# Mutating an antibody Fv against an ABM domain-containing protein

Target, an ABM domain-containing protein: MIIVLAKIVAKESMKNNIIKESKELIKKTRIEKGCVEYNLYDQLDEDNSLLFVEKWENKDCLTSHLNQVHFTKFGEAIEDYLAKELEISVYSSEPTNL

Starting Fv, numbered sequentially along its heavy (H:) and light (L:) chains: VH: EVQLVESGGGLVQPGGSLRLSCAASGFTSKDLISHWVRQAPGKGLEWVGWIILFADLTDYADSVKGRFTISADTSKNTAYLQMNSLRAEDTAVYYCARRYFSDEYWGQGTLVTVSS VL: DIQMTQSPSSLSASVGDRVTITCRASQDIEYNLAWYQQKPGKAPKLLIYSADELQSGVPSRFSGSGSGTDFTLTISSLQPEDFATYYCQQIFLAPYTFGQGTKVEIK

Structure prediction before any mutation:
Amino acid sequence: MIIVLAKIVAKESMKNNIIKESKELIKKTRIEKGCVEYNLYDQLDEDNSLLFVEKWENKDCLTSHLNQVHFTKFGEAIEDYLAKELEISVYSSEPTNL
Amino acid sequence: EVQLVESGGGLVQPGGSLRLSCAASGFTSKDLISHWVRQAPGKGLEWVGWIILFADLTDYADSVKGRFTISADTSKNTAYLQMNSLRAEDTAVYYCARRYFSDEYWGQGTLVTVSS
Amino acid sequence: DIQMTQSPSSLSASVGDRVTITCRASQDIEYNLAWYQQKPGKAPKLLIYSADELQSGVPSRFSGSGSGTDFTLTISSLQPEDFATYYCQQIFLAPYTFGQGTKVEIK
Repeated sequence: MIIVLAKIVAKESMKNNIIKESKELIKKTRIEKGCVEYNLYDQLDEDNSLLFVEKWENKDCLTSHLNQVHFTKFGEAIEDYLAKELEISVYSSEPTNL
Repeated sequence: EVQLVESGGGLVQPGGSLRLSCAASGFTSKDLISHWVRQAPGKGLEWVGWIILFADLTDYADSVKGRFTISADTSKNTAYLQMNSLRAEDTAVYYCARRYFSDEYWGQGTLVTVSS
Repeated sequence: DIQMTQSPSSLSASVGDRVTITCRASQDIEYNLAWYQQKPGKAPKLLIYSADELQSGVPSRFSGSGSGTDFTLTISSLQPEDFATYYCQQIFLAPYTFGQGTKVEIK
């Protein structure tokens, strides 16, 4: 299981533009092979910060996603709305029992 | 304009090693992916491998798997191709490319010659 | 591995001609195909991403079409600067294989 955390920091007043652009990305990504979860969250205690939380079955599914047109079009659409570079963390993970 | 400069090419004997570098200059965009593509003299393009820069995730062509290793130092904006156990069929111009979503930039290539 | 077969391997055409190059994948790759142009002694240049998405700065006479296994690059009116070798690449699943190339010569 691959977990991806992608933090997006929007320019002032641009967060809703990113959210609007993300709708097509989310819709198309959720039907990709090996996409287990693909959700966008608003950070309540930091203005203009959004977080993608993604789960992928394996590395190949994630790497295929990076080549998809819905992903690359999203990147093009939001480039001018970003306050800074994307902050992306990727973890190889397994469910555990506590 | 983004400029990618490959370096480290040269003449090496079969079974030898080389390390190629791909340094970005003149631009500060954060790329997501770094590729290596090679072209043997008079032949077509062959994808060698890539690294997903934010995750250190790599993939390789079957012809080089286990012999070549791609790495990156994002603080130096540089990607590397470590080539071990070189064979005559590895003789090629080696290109690096960087990708930010669909925007793609290429270096001019560095020649690697594997010969006795 | 996904094999990519281009045709023709070479062609000659006159300025103003419509040129069509085909690429066939050994399995369904959806829209995950890129087209490159390479001139002698130069690095490849990405023309088309995801089968039909024209890259910025690429002339509108270039177009791509297809999905699944069969893809086409079209140059609607060949220009002298279009003398080059053209490659398709599948970007669906690693290893991301190229076709063998199509050399376009201007008469």

Every structure and binding outcome here is computed, not measured.

## H:K30R, H:F54Y and H:Y100S

Together, H:K30R, H:F54Y and H:Y100S are predicted to make the Fv bind worse. H:Arg30 leaves target Glu85 for a salt bridge with Glu79 (unprefixed residues are the target's). H:Tyr54 keeps Ile88 and Val90 but loses Leu66, perhaps because a hydroxyl suits this hydrophobic patch poorly. H:Ser100 loses marginal contact with Glu79 and Leu82. The starting Fv remains the template, the best design so far.

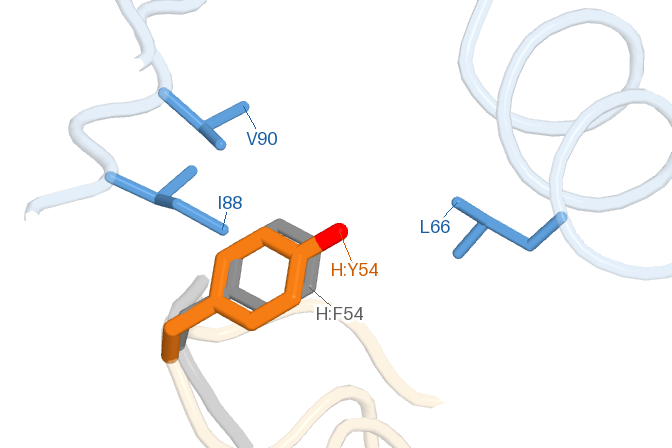
H:F54Y beside Leu66, Ile88 and Val90, with the old side chain gray, the new orange and target residues blue. Here and below, any dashes link polar atoms that lie close in one sampled model; only those that persist from model to model count as bonds in the text.

## H:I33L, H:I52V and H:L57E

The computed verdict on H:I33L, H:I52V and H:L57E is much poorer binding. In the template, H:Ile33 grazes Leu66, H:Ile52 rests against Thr63 and Leu66, and H:Leu57 meets Lys59. A shorter valine may loosen this packing, but the candidate cannot be placed reliably, so the cause is uncertain.

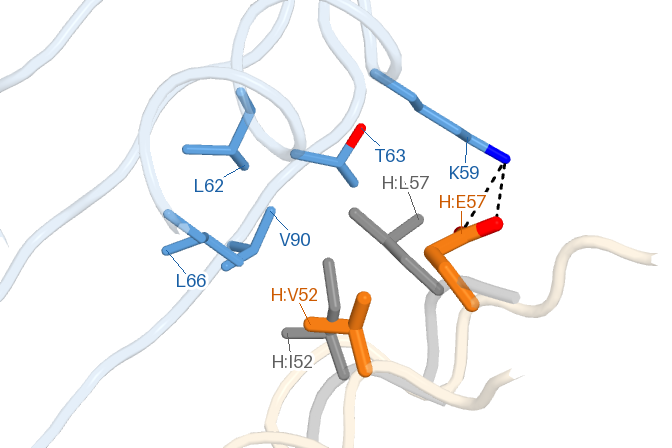
H:I52V and H:L57E with target Lys59, Thr63 and Leu66.

## H:D59L, H:F101L and L:F92V

Predicted binding strength with H:D59L, H:F101L and L:F92V is far below the template's. The candidate removes a like-charge pairing with Asp60, but also the H:Phe101 ring covering Phe71, Thr72, Gly75 and Leu86. It alters L:Phe92 too, whose backbone bonds to Ser64. No dependable pose emerges to separate these effects.

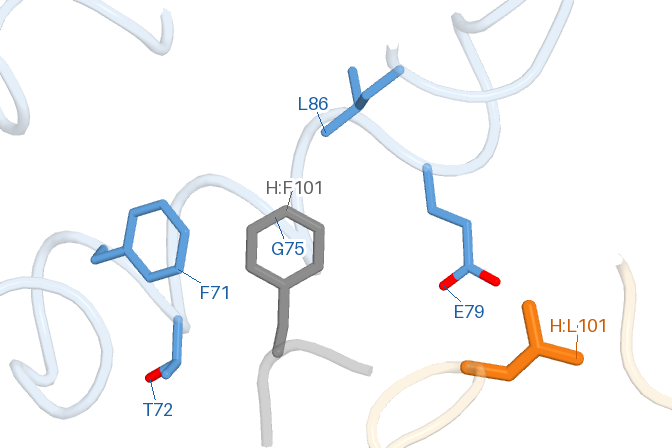
H:F101L, overlaid on the template's pose, with target Phe71, Thr72, Gly75 and Leu86.

## H:R99Q and H:D103H

The candidate with H:R99Q and H:D103H is expected to bind more avidly than the template. H:Asp103 sits near the acidic Glu76 and Glu79, whereas histidine packs against Glu76 and hydrogen-bonds to it, plausibly relieving repulsion. H:Gln99 retains the bond to Asn67 but gives up arginine's bond to the Leu66 backbone. Neither mutation is isolated, and both enter the template.

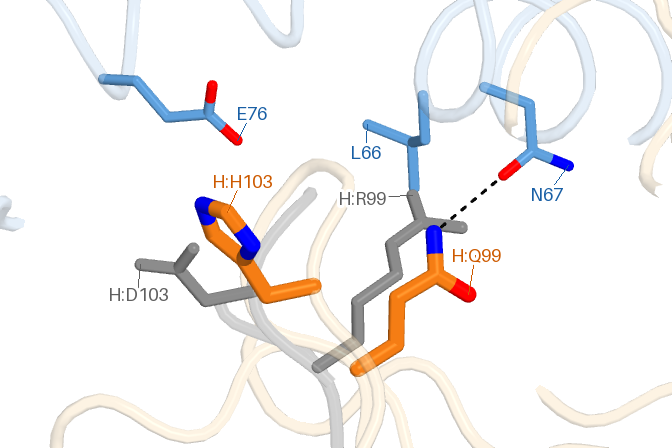
H:R99Q and H:D103H with target Leu66, Asn67 and Glu76.

## H:D31I

With H:D31I, the Fv is modelled as a stronger binder than the template. Aspartate makes no lasting contact, while isoleucine reaches Leu86, suggesting that a nonpolar side chain suits this spot. Neighbouring H:Lys30 trades a salt bridge with Glu79 for a bond from its backbone to Glu85. The mutation is carried forward.

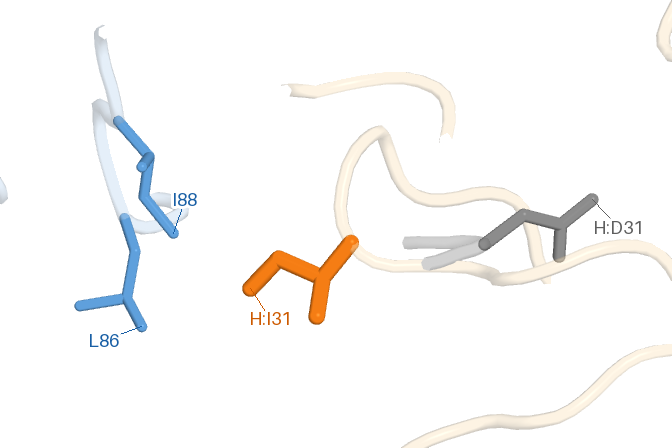
H:D31I with target Leu86 and Ile88, the old binder overlaid on the new pose.

## L:N32L and L:I91V

L:N32L and L:I91V greatly weaken predicted binding. In the template, L:Asn32 hydrogen-bonds to Gln68, while L:Ile91 holds Asn67 through packing and a bond from its own backbone. Disturbing these contacts may be costly, but the candidate's placement is too uncertain to tell. The template stands.

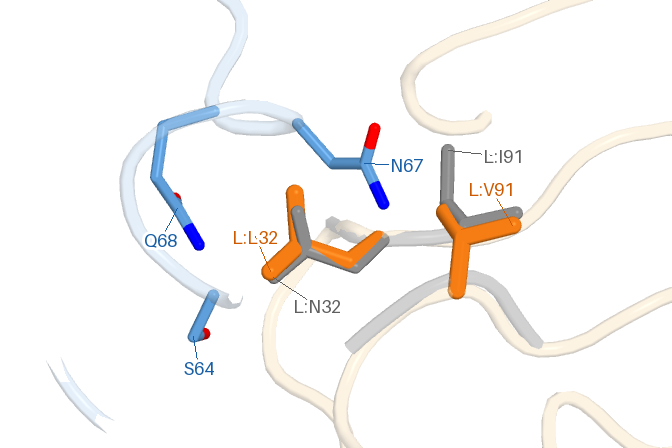
L:N32L and L:I91V, overlaid on the template's pose, with target Ser64, Asn67 and Gln68.

## H:L57F, L:Y49R and L:Y96N

For H:L57F, L:Y49R and L:Y96N, the computed verdict is improved binding. H:Phe57 lies against Lys59, as leucine does. Framework residue L:Arg49 hydrogen-bonds to Asn67, replacing tyrosine's bond to that residue's backbone and its packing against Thr72. L:Asn96 drops faint contacts with Thr63 and Asn67, and H:Ile31 gains Phe71. The contacts single out no cause, and all three mutations join the template.

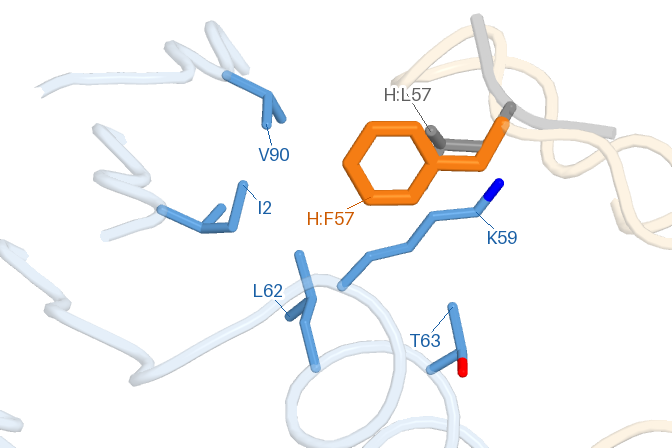
H:L57F with target Ile2, Lys59, Leu62, Thr63 and Val90.

## L:N32L

Predicted binding strength with L:N32L is about level with the template's. Leucine exchanges the hydrogen bond to Gln68 for packing against Asn67 and Gln68, while L:Glu30 picks up a bond to Gln68. These changes may offset one another. The mutation is not kept.

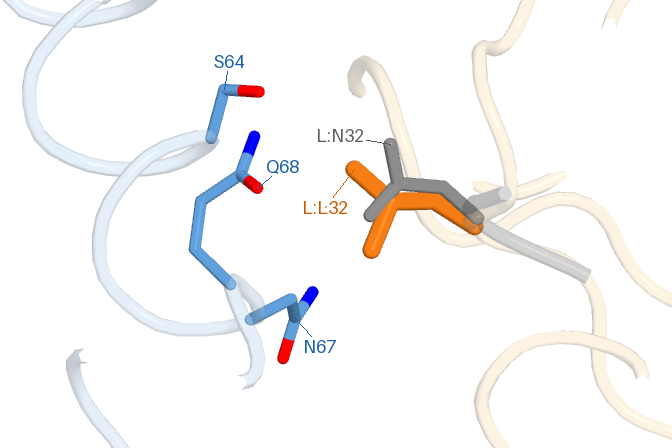
L:N32L with target Ser64, Asn67 and Gln68.

## H:F101S

The H:F101S candidate is expected to bind far less avidly than the template. Phenylalanine spreads across a helical surface formed by Phe71, Thr72, Gly75 and Glu76. Serine offers only a hydrogen bond to the Glu76 backbone, apparently a poor substitute for burying a broad ring. Phenylalanine stays.

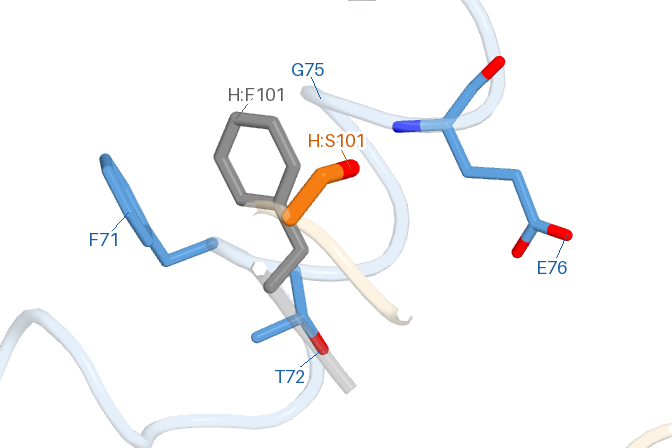
H:F101S with target Phe71, Thr72, Gly75 and Glu76.

## H:S102A, L:E30G and L:Y31L

With H:S102A, L:E30G and L:Y31L, the Fv is modelled as a weaker binder. H:Ala102 touches Thr72 but loses serine's hydrogen bonding to Glu76. L:Leu31 forfeits tyrosine's hold on Gln68 and Val69, and L:Gly30 no longer brushes Gln68. Lost polar contacts on either chain could be responsible.

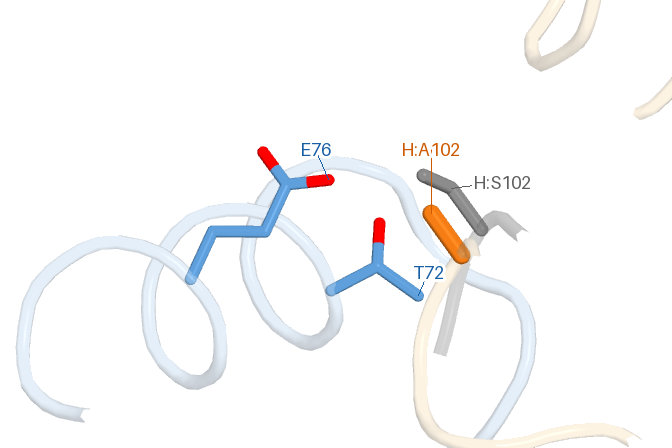
H:S102A with target Thr72 and Glu76.

## H:F101R, H:S102E and L:N32W

H:F101R, H:S102E and L:N32W weaken predicted binding, and the Fv docks differently. H:Arg101 merely grazes Asp80, H:Glu102 makes no stable contact, and L:Trp32 meets Val69 and Lys73 instead of Gln68. Charged replacements probably suit this part of CDR-H3 poorly, although the altered pose obscures individual effects.

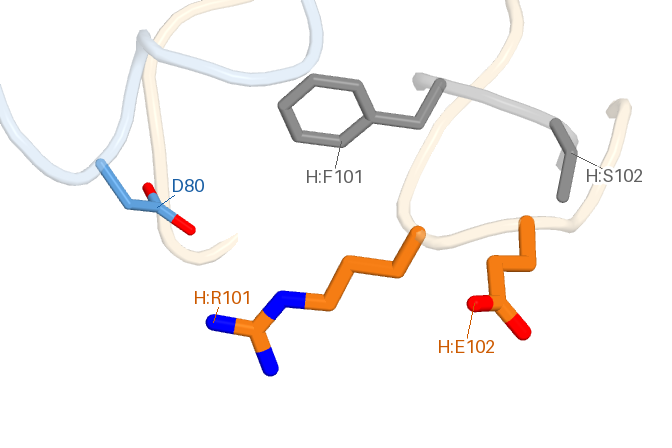
H:F101R and H:S102E with target Asp80, the old binder overlaid on the new pose.

## L:Y31R and L:F92P

The computed verdict on L:Y31R and L:F92P is much worse binding. Arginine loses tyrosine's contacts with Gln68 and Val69. Proline touches Asn67, but the backbone bond to Ser64 disappears, as do the bonds from L:Ile91 to Asn67 and L:Asn32 to Gln68. Proline lacks an amide hydrogen and restricts the backbone, which may explain the wider disruption.

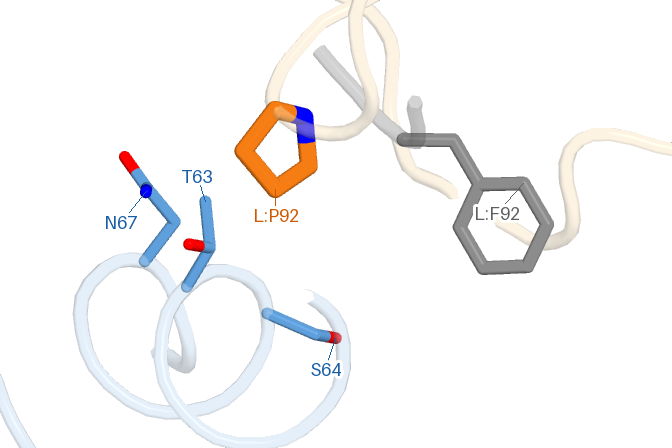
L:F92P with target Thr63, Ser64 and Asn67, the old binder overlaid on the new pose.

## H:I33V, H:D59N and L:F92L

Predicted binding strength with H:I33V, H:D59N and L:F92L is far lower than the template's. H:Asn59 replaces a like-charge pairing with a hydrogen bond to Asp60, and L:Leu92 preserves the backbone bond to Ser64. However, H:Val33 scarcely reaches Leu66, H:Thr58 loses its bond to Lys59, and H:Tyr100 stops packing against Glu79. These losses do not clearly explain so large a drop.

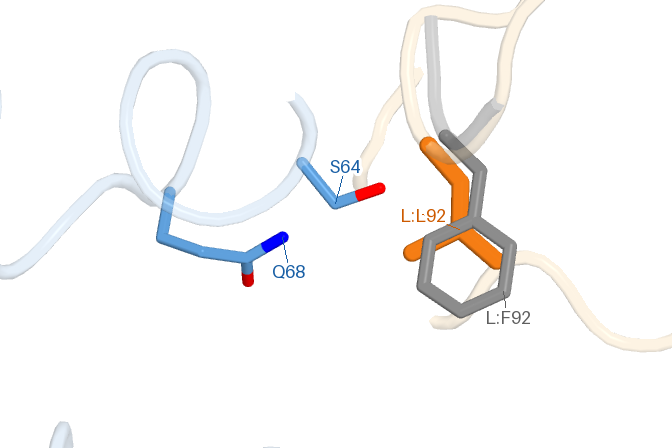
L:F92L with target Ser64 and Gln68.

## H:S102D

The H:S102D candidate is expected to bind less avidly than the template. Serine bonds to Glu76 through its backbone and hydroxyl. Aspartate loses this bonding and places a negative charge beside Glu76, which probably outweighs its new contact with Thr72.

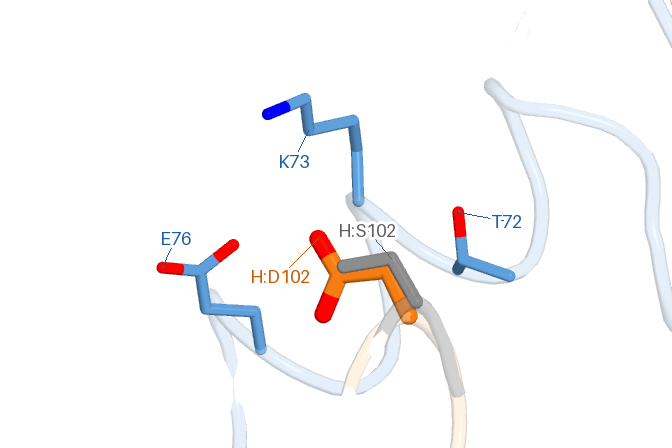
H:S102D with target Thr72, Lys73 and Glu76.

## H:S102F

With H:S102F, the Fv is modelled as a much weaker binder. The ring lies against Thr72 and Glu76, but serine's hydrogen bonds vanish, and H:Tyr100 and H:Phe101 lose packing with Glu79 and Glu76, respectively. Alongside the other substitutions here, this suggests a need for a small, neutral hydrogen-bond donor.

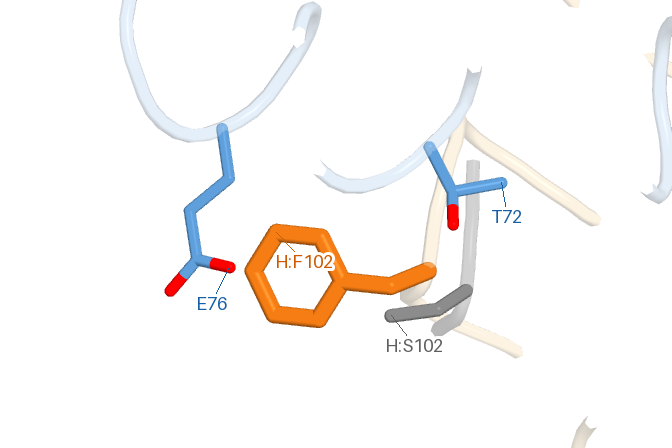
H:S102F with target Thr72 and Glu76.

## H:F57L

The reversion H:F57L has little effect on predicted binding. Leucine now only skims Lys59, and H:Thr58 loses its bond to that residue, while H:Ser29 gains one to Glu85. The earlier gain accompanying H:L57F therefore probably owes more to the light-chain mutations. The template keeps phenylalanine.

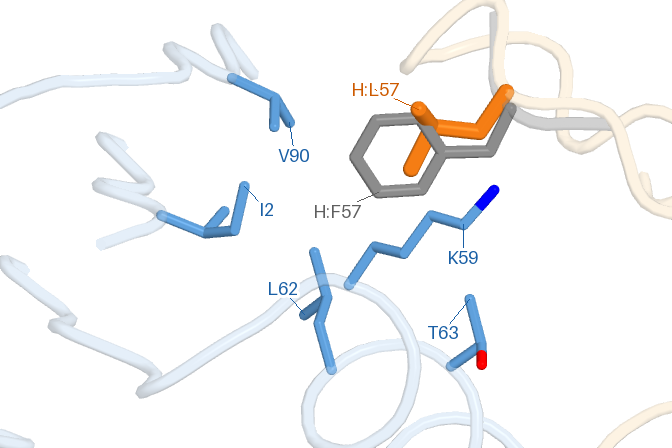
H:F57L with target Ile2, Lys59, Leu62, Thr63 and Val90.

## H:F57Y, L:E53F and L:I91S

For H:F57Y, L:E53F and L:I91S, the computed verdict is sharply worsened binding. H:Tyr57 adds contact with Thr63. L:Phe53 lies against Val69 and Lys73 but sacrifices the salt bridge to Lys73, and L:Ser91 loses both packing and backbone bonding to Asn67. Either light-chain loss could outweigh the added contact.

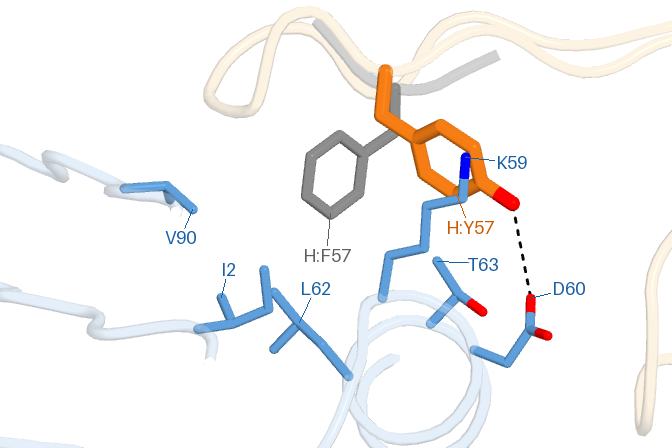
H:F57Y with target Lys59, Asp60 and Thr63.

## L:N32L, L:I91V and L:L93P

Predicted binding strength with L:N32L, L:I91V and L:L93P is below the template's. L:Leu32 meets Asn67 instead of bonding to Gln68, L:Val91 largely releases Asn67, and L:Pro93 loses a slight contact with Asp60. Since L:N32L alone is about neutral, suspicion falls on the CDR-L3 mutations. Every candidate that shortens L:Ile91 fares worse, although none changes it alone.

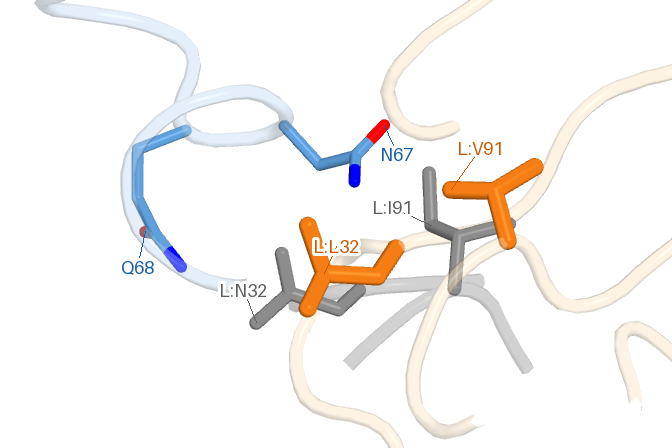
L:N32L and L:I91V with target Asn67 and Gln68.

## The resulting design

The best design carries H:D31I, H:L57F, H:R99Q, H:D103H, L:Y49R and L:Y96N. It is predicted to bind far better than the starting Fv, with a confidently modelled interface.

Its sequence: VH: EVQLVESGGGLVQPGGSLRLSCAASGFTSKILISHWVRQAPGKGLEWVGWIILFADFTDYADSVKGRFTISADTSKNTAYLQMNSLRAEDTAVYYCARQYFSHEYWGQGTLVTVSS VL: DIQMTQSPSSLSASVGDRVTITCRASQDIEYNLAWYQQKPGKAPKLLIRSADELQSGVPSRFSGSGSGTDFTLTISSLQPEDFATYYCQQIFLAPNTFGQGTKVEIK

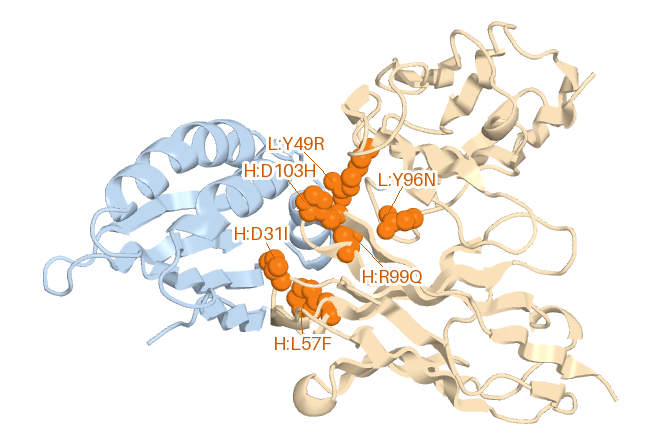
The final complex, with the target pale blue, the binder pale orange and mutated side chains as orange spheres.

## What this target wants from a binder

In CDR-H3, the predictions favor a broad aromatic ring at H:101 against the helix bearing Phe71, and a small hydrogen-bond donor at H:102 facing Glu76. Histidine at H:103 and glutamine at H:99 are favored as a pair. Hydrophobic isoleucine helps at H:31, while H:Ile33, H:Ile52 and H:Phe54 supply nonpolar packing around Leu66.

On the light chain, the predictions favor keeping L:Tyr31 at Gln68 and Val69, acidic L:Glu53 at Lys73, and the backbone bonds from L:Ile91 and L:Phe92 to Asn67 and Ser64. L:Arg49, which bonds to Asn67, is favored alongside L:Asn96. All this light-chain evidence comes from combined mutations. Positions H:57 and L:32 each tolerate leucine.

The predictions argue against acidic side chains near Glu76, loss of the H:101 ring and bulk at H:102, and more tentatively against a shorter side chain at L:91 or new prolines in CDR-L3.